Client: The target is a transferase from Cellulomonas, possibly just one domain of it: MRACAVQIESVDGAVRRYRRHPNGGGLVEVTATVAESATVHESAYVESGSVLGDGTHVGPGCWIESGARIGTDVTVGQNAHLGSGSRIGDGARIGANARLGTSVVVAAGARVAIDARVADRGVVLDRRRARSSDFQTAA

The starting minibinder is: RERERERLAGTEERKINVGNIIIPLKIEFYKNENDDRTITIRIKGSPSAVPKLSSSDISKYRHAIIQFVASL

Here is the predicted structure of the unmutated complex.
């Protein structure tokens, strides 16, 4: 595949421009900021203004909506849909086929289940860290 | 006309389904005369015949087009 630039023109003349990310070949809208070390699969795409941190891996078919902020070392499973403005903390794991609404917050290290649906403005905590409270009982 | 940048190398017509709506696409492939490894794809919706999509359908339309392009 040698197409490195894609321009999509609506019938009303509005234009969106994408370029393939060097690592993985996924389409990235030109205003997004995607770390070179991040992997974006060739069938995934990243919309306007989104930020993806170092080491993050975006699987096949993923759809990262505008303004998403994805930290470092995040794994996004195949066919996940991350809604506009969602914030995904470092080390989080997004399960395959998950659908996150707008402005969702996923805490660092948190895990979103396969097929999960997280409503707009929902919050997903790292259950391992919160539940353990880390032997506060020892105190 | 492109001078040293791009030349139209081909066109393709395709129909995609978004819900119950069939959307005709005109796809133009351009080669960069200075870089034979680069192809630019321009996708133009039909100037006629297709009813305007709702705002939710516009997102699905864009998604379908991008998935098609990713498969190229």
């Amino acid at each position: 595949m040698r197409a490195c630039a894609v321009q999509i023109e609506s019938v009303d003349g509005a234009v969106r421009r994408y370029r393939r990310h060097p690592n993985g070949g996924g389409l990235v809208e030109v205003t997004a900021t995607v770390a070179e070390s991040a992997t974006v699969h060739e069938s995934a795409y990243v919309e306007s203004g989104s930020v993806l941190g170092d080491g993050t891996h975006v699987g096949p078919g993923c759809w990262i909506e505008s303004g998403a902020r994805i930290g470092t070392d995040v794994t996004v499973g195949q066919n996940a849909h991350l809604g506009s403005g969602s914030r995904i903390g470092d080390g989080a794991r997004i399960g395959a086929n998950a659908r996150l609404g707008t402005s969702v917050v996923v805490a660092a290290g948190a895990r979103v289940a396969i097929d999960a649906r997280v409503a707009d403005r929902g919050v997903v905590l790292d259950r391992r860290r919160a539940r353990s409270s880390d032997f506060q009982t020892a105190a | 006309r492109e001078r040293e940048r791009e030349r139209l190398a081909g066109t393709e017509e395709r129909k995609i389904n978004v819900g119950n709506i069939i959307i005709p696409l005109k796809i133009e492939f351009y080669k960069n005369e200075n870089d034979d490894r680069t192809i630019t794809i321009r996708i133009k919706g039909s100037p006629s015949a297709v009813p305007k999509l709702s705002s939710s359908d516009i997102s699905k339309y864009r998604h379908a087009i991008i998935q098609f392009v990713a498969s190229l």

Consultant: All structures and binding effects here are computational predictions, not laboratory measurements.

Client: What happens with the binder mutations I39A and I66T?

Consultant: Ile39, on the binder's third strand, packs on target Ala3, while Ile66, on its helix, contacts target Ile8, Tyr18 and Tyr45. Predicted binding is essentially unchanged, so the starting design remains the baseline. Thr66 keeps only the tyrosines, but Ala39 forms backbone hydrogen bonds with target Ala5 and Gln7, which may compensate.

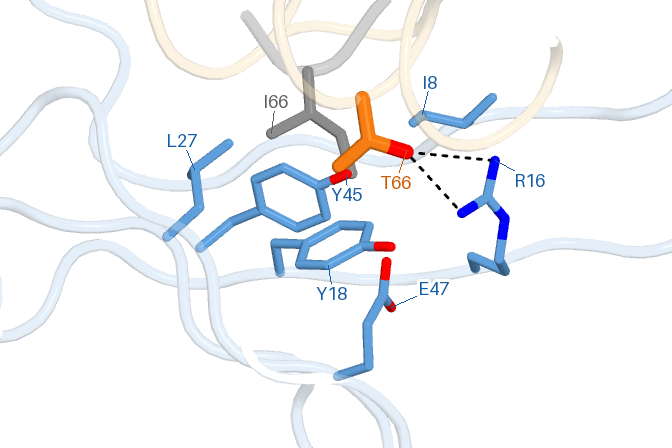
I66T near target Ile8, Tyr18 and Tyr45, with the old side chain gray, the new one orange and target residues blue. These views use one predicted model apiece and draw its polar contacts as dashes; a bond that most other predictions lack is treated as absent in the text.

Client: What about A70L?

Consultant: Ala70, on the helix, only grazes target Arg20 and Glu42. Predicted binding is improved, and this becomes the baseline. Leucine reaches target Leu27 and Ser43, probably extending the helix's hydrophobic contact enough to outweigh a lost salt bridge between binder Arg62 and target Glu47.

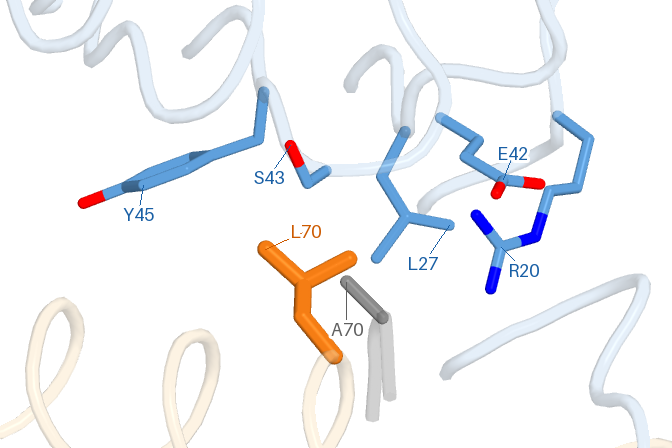
A70L with target Arg20, Leu27, Glu42 and Ser43.

Client: And T40D with I43P?

Consultant: On the third strand, Thr40 brushes target Ala5, and Ile43 makes backbone hydrogen bonds with target Gln7 and Glu9. The variant is expected to be a stronger binder, and both mutations carry forward. The binder shifts: Asp40 skims target Gln7, Pro43 lies against target Glu9, Ser10 and Val11, and binder Ile23 and Leu53 also meet Val11. Proline cannot donate a backbone hydrogen bond, but the new packing may repay that.

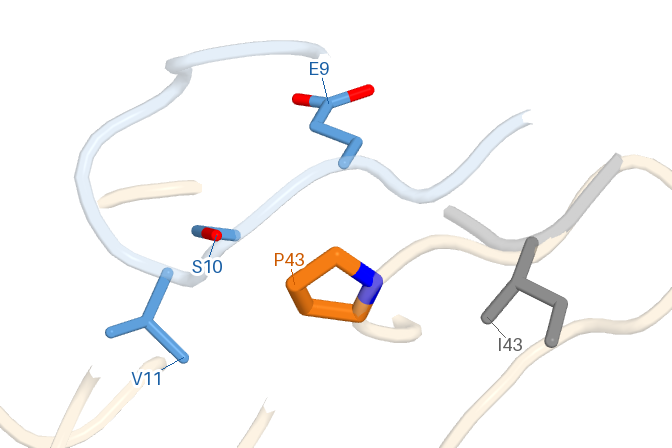
I43P with target Glu9, Ser10 and Val11, the old binder laid onto the new pose.

Client: How do D40E and L53A fare?

Consultant: Asp40 hardly reaches target Gln7, and Leu53, in a loop, rests on target Val11. Predicted binding is about the same, and the baseline stays. The longer Glu40 packs on Gln7 while Ala53 loses steady contact, so the effects may cancel.

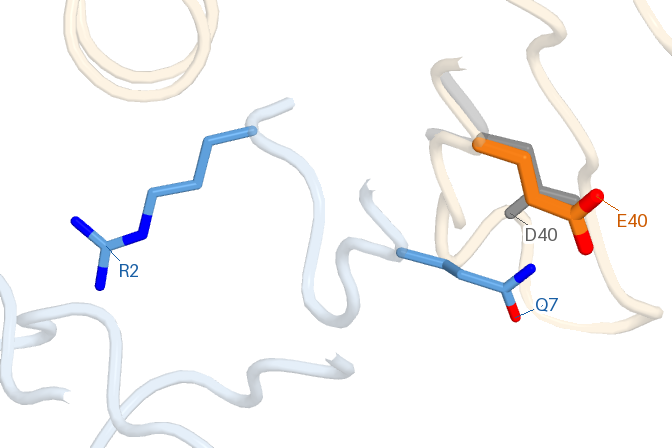
D40E with target Arg2 and Gln7.

Client: What do E2M and I66A do?

Consultant: Glu2, in a binder loop, grazes target Arg2, and Ile66 sits on target Ile8, Tyr18 and Tyr45. Predicted binding is sharply reduced. Met2 makes no lasting contact, and Ala66 retains only Tyr45. Alanine probably leaves this hydrophobic patch underfilled, though Met2 may contribute.

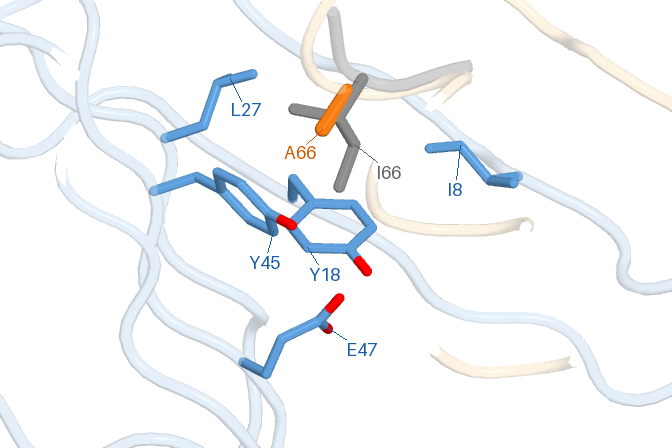
I66A with target Ile8, Tyr18 and Tyr45.

Client: And V69A alone?

Consultant: Val69, on the helix, packs against target Val6. The variant is predicted to bind more weakly. Alanine scarcely reaches Val6 or target Arg20, suggesting that valine's extra methyl groups provide useful hydrophobic contact.

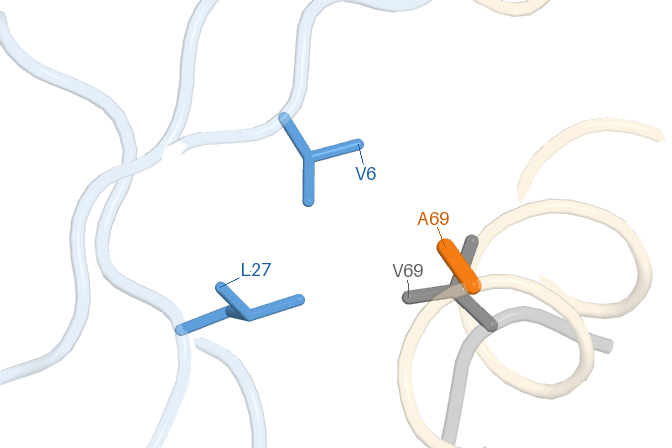
V69A with target Val6 and Leu27.

Client: What about N34Q with I66V?

Consultant: Asn34, in a loop, has no steady target contact, whereas Ile66 touches target Ile8 and both tyrosines. The pair is computed to be highly unfavorable. No reliable pose emerges, so contacts cannot explain it. Size alone is a doubtful cause, since similarly sized threonine is tolerated at 66 in another variant.

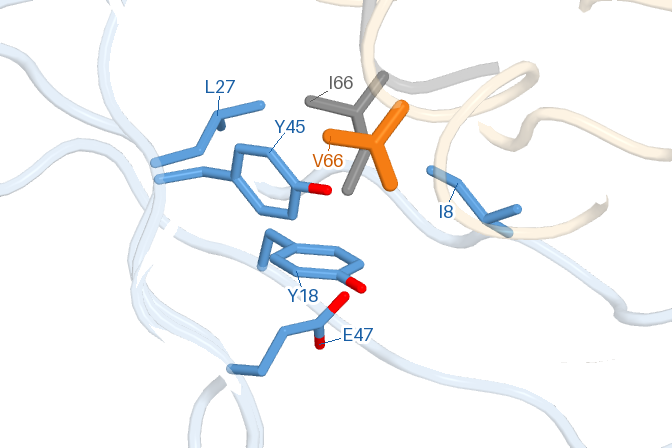
I66V with target Ile8, Tyr18 and Tyr45.

Client: What comes of I39T, D40V and Y61F?

Consultant: Ile39 pairs its backbone with target Ala5 and Gln7, and Asp40 brushes Gln7. Tyr61, on the helix, packs on target Ser10 and Val11 and hydrogen-bonds to the backbone of target Glu9. Predicted binding is effectively unchanged, leaving the baseline in place. Thr39 preserves the pairing, Val40 rests on Gln7, and Phe61 keeps the packing without the hydrogen bond. The ring may matter more than its hydroxyl.

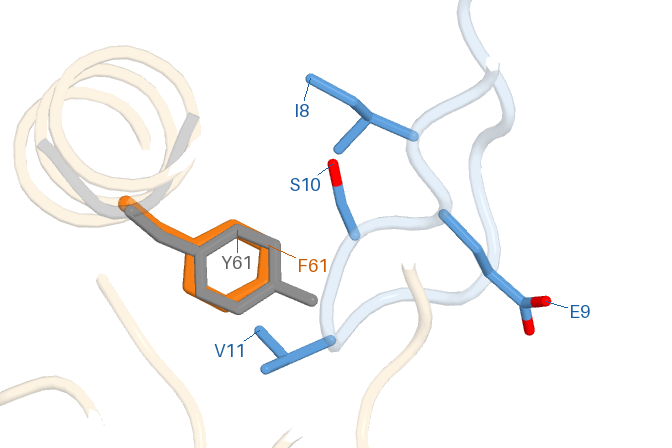
Y61F with target Glu9, Ser10 and Val11.

Client: And E2Q with I66A?

Consultant: Again, Glu2 skims target Arg2, and Ile66 covers target Ile8 and the tyrosines. This is expected to be a weaker binder. Gln2 has no steady contact, Ala66 holds only Tyr45, and the pose shifts, breaking binder His63's hydrogen bond to Tyr45. The alanine shared with the E2M variant is the likelier cause, though both also remove Glu2.

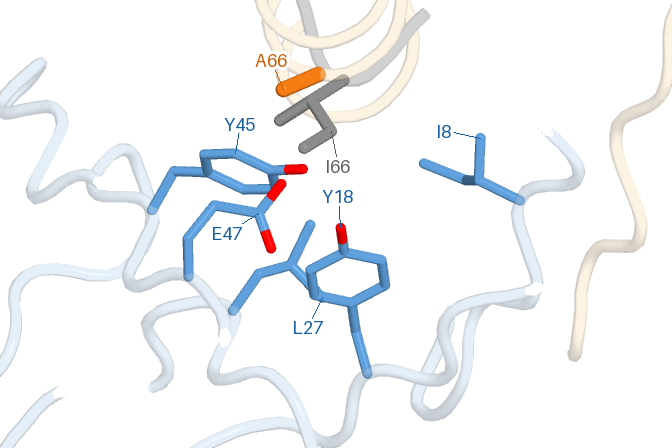
I66A with target Ile8, Tyr18, Leu27 and Tyr45.

Client: How about P43V and I65V?

Consultant: Pro43 lies on target Glu9, Ser10 and Val11, and the helix's Ile65 on target Ile8. Predicted binding is reduced. Val65 still touches Ile8, while Val43 trades proline's packing for backbone bonds to target Gln7 and Glu9. The binder moves, and its Ile39 pairs with target Arg2 instead of Ala5 and Gln7. This altered strand alignment may fit less well.

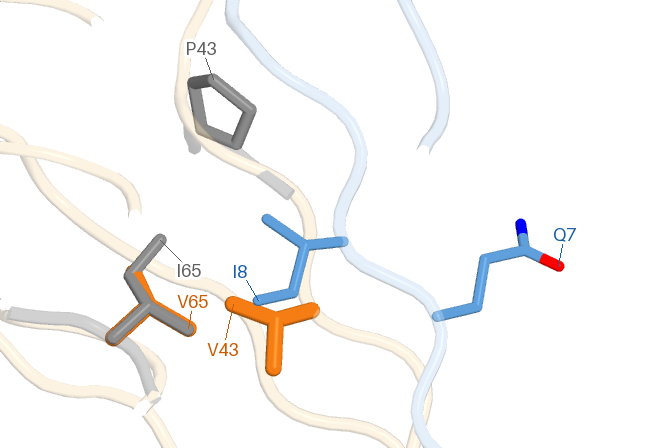
P43V and I65V with target Gln7 and Ile8, the old binder laid onto the new pose.

Client: What does Y61H do?

Consultant: Tyr61 bonds to target Glu9's backbone and covers target Ser10 and Val11. The variant is predicted to bind far more weakly. Its placement is too uncertain to assign contacts. Given that phenylalanine is tolerated, histidine's ring is probably too small or polar for this spot.

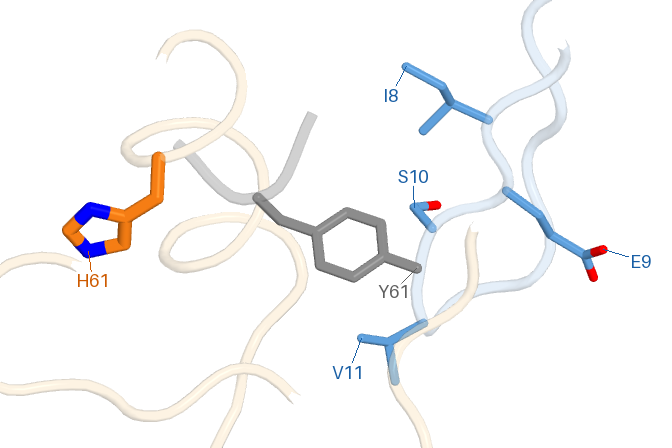
Y61H with target Glu9, Ser10 and Val11.

Client: And S59K with S71T?

Consultant: Both are helix positions: Ser59 grazes target Trp63 and Glu65, and Ser71 has no steady contact. The pair is computed to be favorable and joins the baseline. Lys59 packs on Glu65 and forms a salt bridge with it, while Thr71 stays uninvolved. The charge pairing is the likely reason, though it is not tested alone.

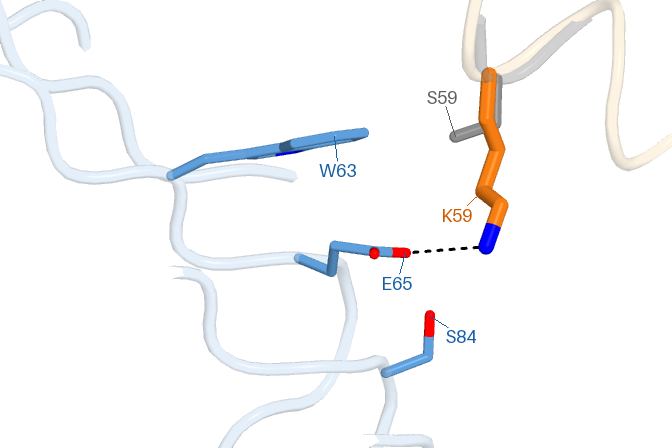
S59K with target Trp63, Glu65 and Ser84.

Client: What about I39V and I66M?

Consultant: Ile39 packs on target Ala3 besides pairing its backbone, and Ile66 now contacts target Ile8, Tyr18, Leu27 and Tyr45. Predicted binding is reduced. Val39 keeps the pairing but loses Ala3, and Met66 touches the same residues as isoleucine. The lost packing or methionine's greater flexibility could be responsible.

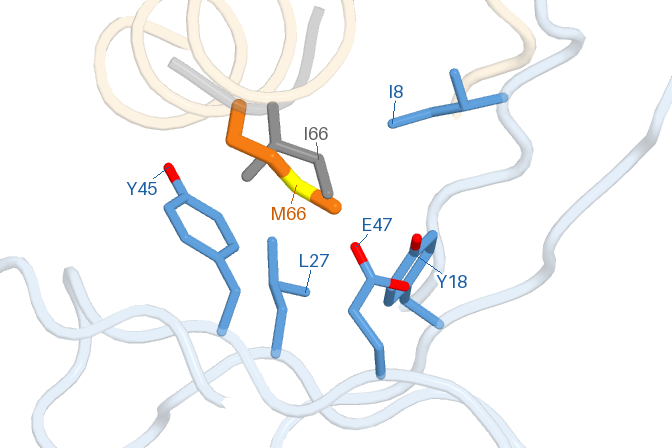
I66M with target Ile8, Tyr18, Leu27 and Tyr45.

Client: And R37Y, I39V and R62H together?

Consultant: Arg37 makes a backbone bond with target Cys4, and Ile39 touches target Ala3. The helix's Arg62 forms a salt bridge with target Glu47, while lying against the like-charged target Arg16. The variant is expected to be a weaker binder. Tyr37 adds contacts with target Met1, Arg2 and Ala3, but Val39 loses Ala3. His62 packs on target Ile8, Ser10 and Arg16 without the salt bridge, a loss that may outweigh the reduced repulsion.

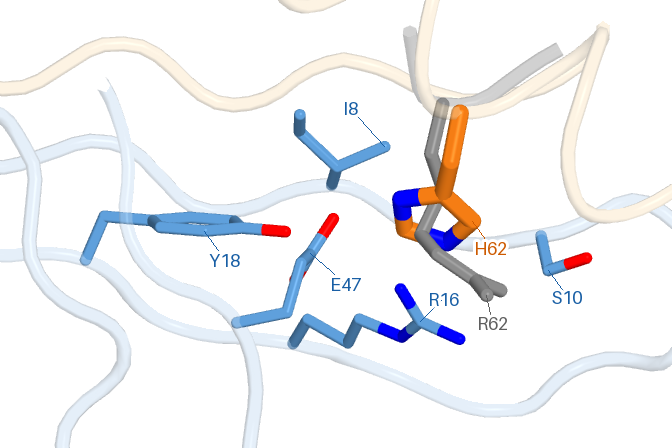
R62H with target Ile8, Ser10, Arg16 and Glu47.

Client: What happens with I23V, D35E and I66P?

Consultant: Ile23, on the second strand, touches target Val11, Asp35 grazes target Met1, and Ile66 covers the patch around target Tyr18. Predicted binding is greatly reduced, and no dependable pose is found. Proline tends to break helices, making it the main suspect among the three.

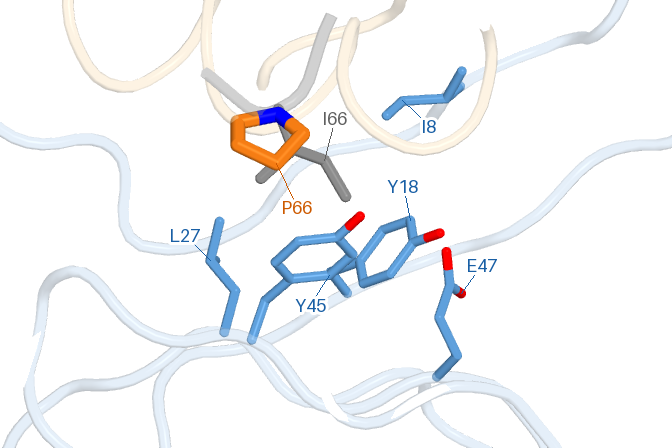
I66P with target Ile8, Tyr18, Leu27 and Tyr45, the variant laid onto the earlier design's pose.

Client: How about I23W and L53W?

Consultant: Ile23 and Leu53 both pack on target Val11. The pair is computed to be strongly unfavorable. Trp23 makes no steady contact, Trp53 only brushes Val11, and binder Pro43 loses both Val11 and target Ser10. Two bulky rings probably crowd this compact cluster.

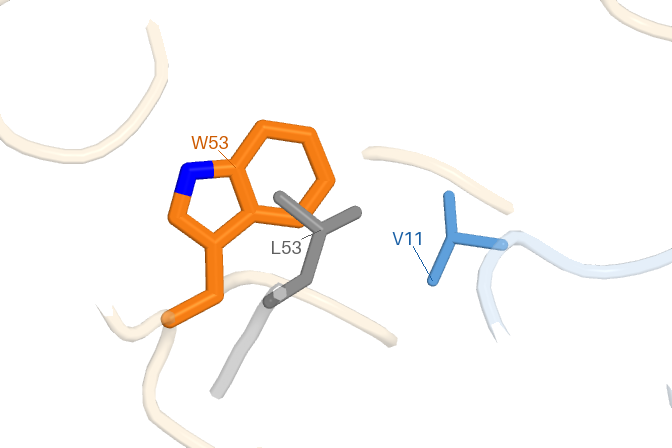
L53W with target Val11.

Client: And D35Y, T38Y and Y61R?

Consultant: On the third strand, Asp35 skims target Met1 and Thr38 rests on target Ala5. Tyr61 lies across target Glu9, Ser10 and Val11. This is expected to be a much weaker binder. Tyr35 grazes target Cys4, and Tyr38 adds packing and a hydrogen bond with target Gln7, but Arg61 hardly reaches Val11. As with histidine, losing the large hydrophobic ring at 61 is the likely cost.

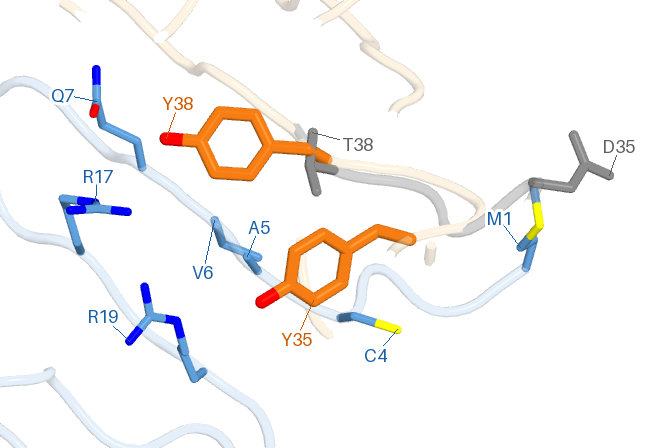
T38Y and D35Y with target Met1, Cys4, Ala5 and Gln7.

Client: What do D36E, T38E and D40E do?

Consultant: Along the third strand, Asp36 brushes target Cys4, Thr38 packs on target Ala5, and Asp40 now packs on target Gln7. The variant is predicted to bind more tightly and becomes the baseline. Glu36 settles on Cys4, Glu38 spans Cys4 and Ala5, and Glu40 stays on Gln7. No new salt bridge appears, so longer reach may explain the gain, with no single mutation clearly responsible.

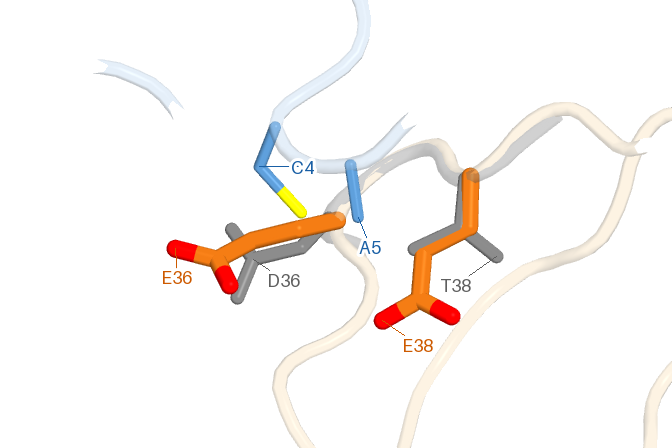
T38E and D36E with target Cys4 and Ala5.

Client: And E40D with I66M?

Consultant: Glu40 rests on target Gln7, and Ile66 on target Ile8, Tyr18, Leu27 and Tyr45. Predicted binding is reduced. Asp40 scarcely reaches Gln7, and although Met66 keeps isoleucine's partners, binder His63 stops packing on Tyr45. Both methionine variants fare worse, hinting that side-chain shape matters here, though neither isolates it.

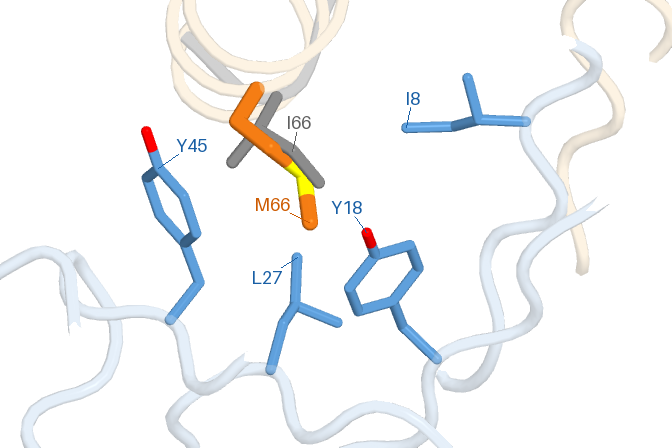
I66M with target Ile8, Tyr18, Leu27 and Tyr45.

Client: Which design is best overall?

Consultant: The one carrying D36E, T38E, T40E, I43P, S59K, A70L and S71T. It is predicted to bind far more tightly than the starting design, with a confidently modelled interface. Its sequence is: RERERERLAGTEERKINVGNIIIPLKIEFYKNENDEREIEIRPKGSPSAVPKLSSSDIKKYRHAIIQFVLTL

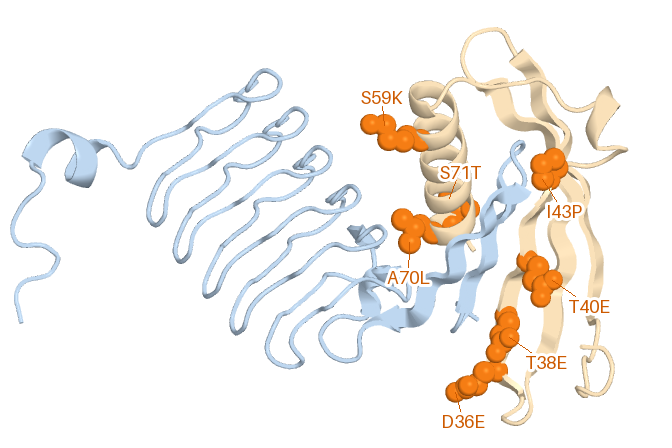
The whole final complex, with the target pale blue, the binder pale orange and side chains that differ from the start as orange spheres.

Client: So what does this target want from a binder?

Consultant: The predictions favor a strand whose backbone at 37, 39 and 41 pairs with the target between Cys4 and Glu9, with long glutamates at 36, 38 and 40 lying across it. Around target Val11, they favor Pro43, moderately sized aliphatic residues at 23 and 53, and tyrosine or phenylalanine at 61.

On the helix, they favor Ile65, Ile66, Val69 and Leu70 against the largely hydrophobic surface of target Val6, Ile8, Tyr18, Leu27, Ser43 and Tyr45. Binder His63 hydrogen-bonds to Tyr45, while Lys59 and Arg62 supply positive charges for target Glu65 and Glu47.

They argue against alanine at 69 and histidine at 61, each tested alone. With less certainty, because these mutations come in combinations, they disfavor arginine at 61, paired tryptophans at 23 and 53, and alanine, valine, methionine or proline at 66.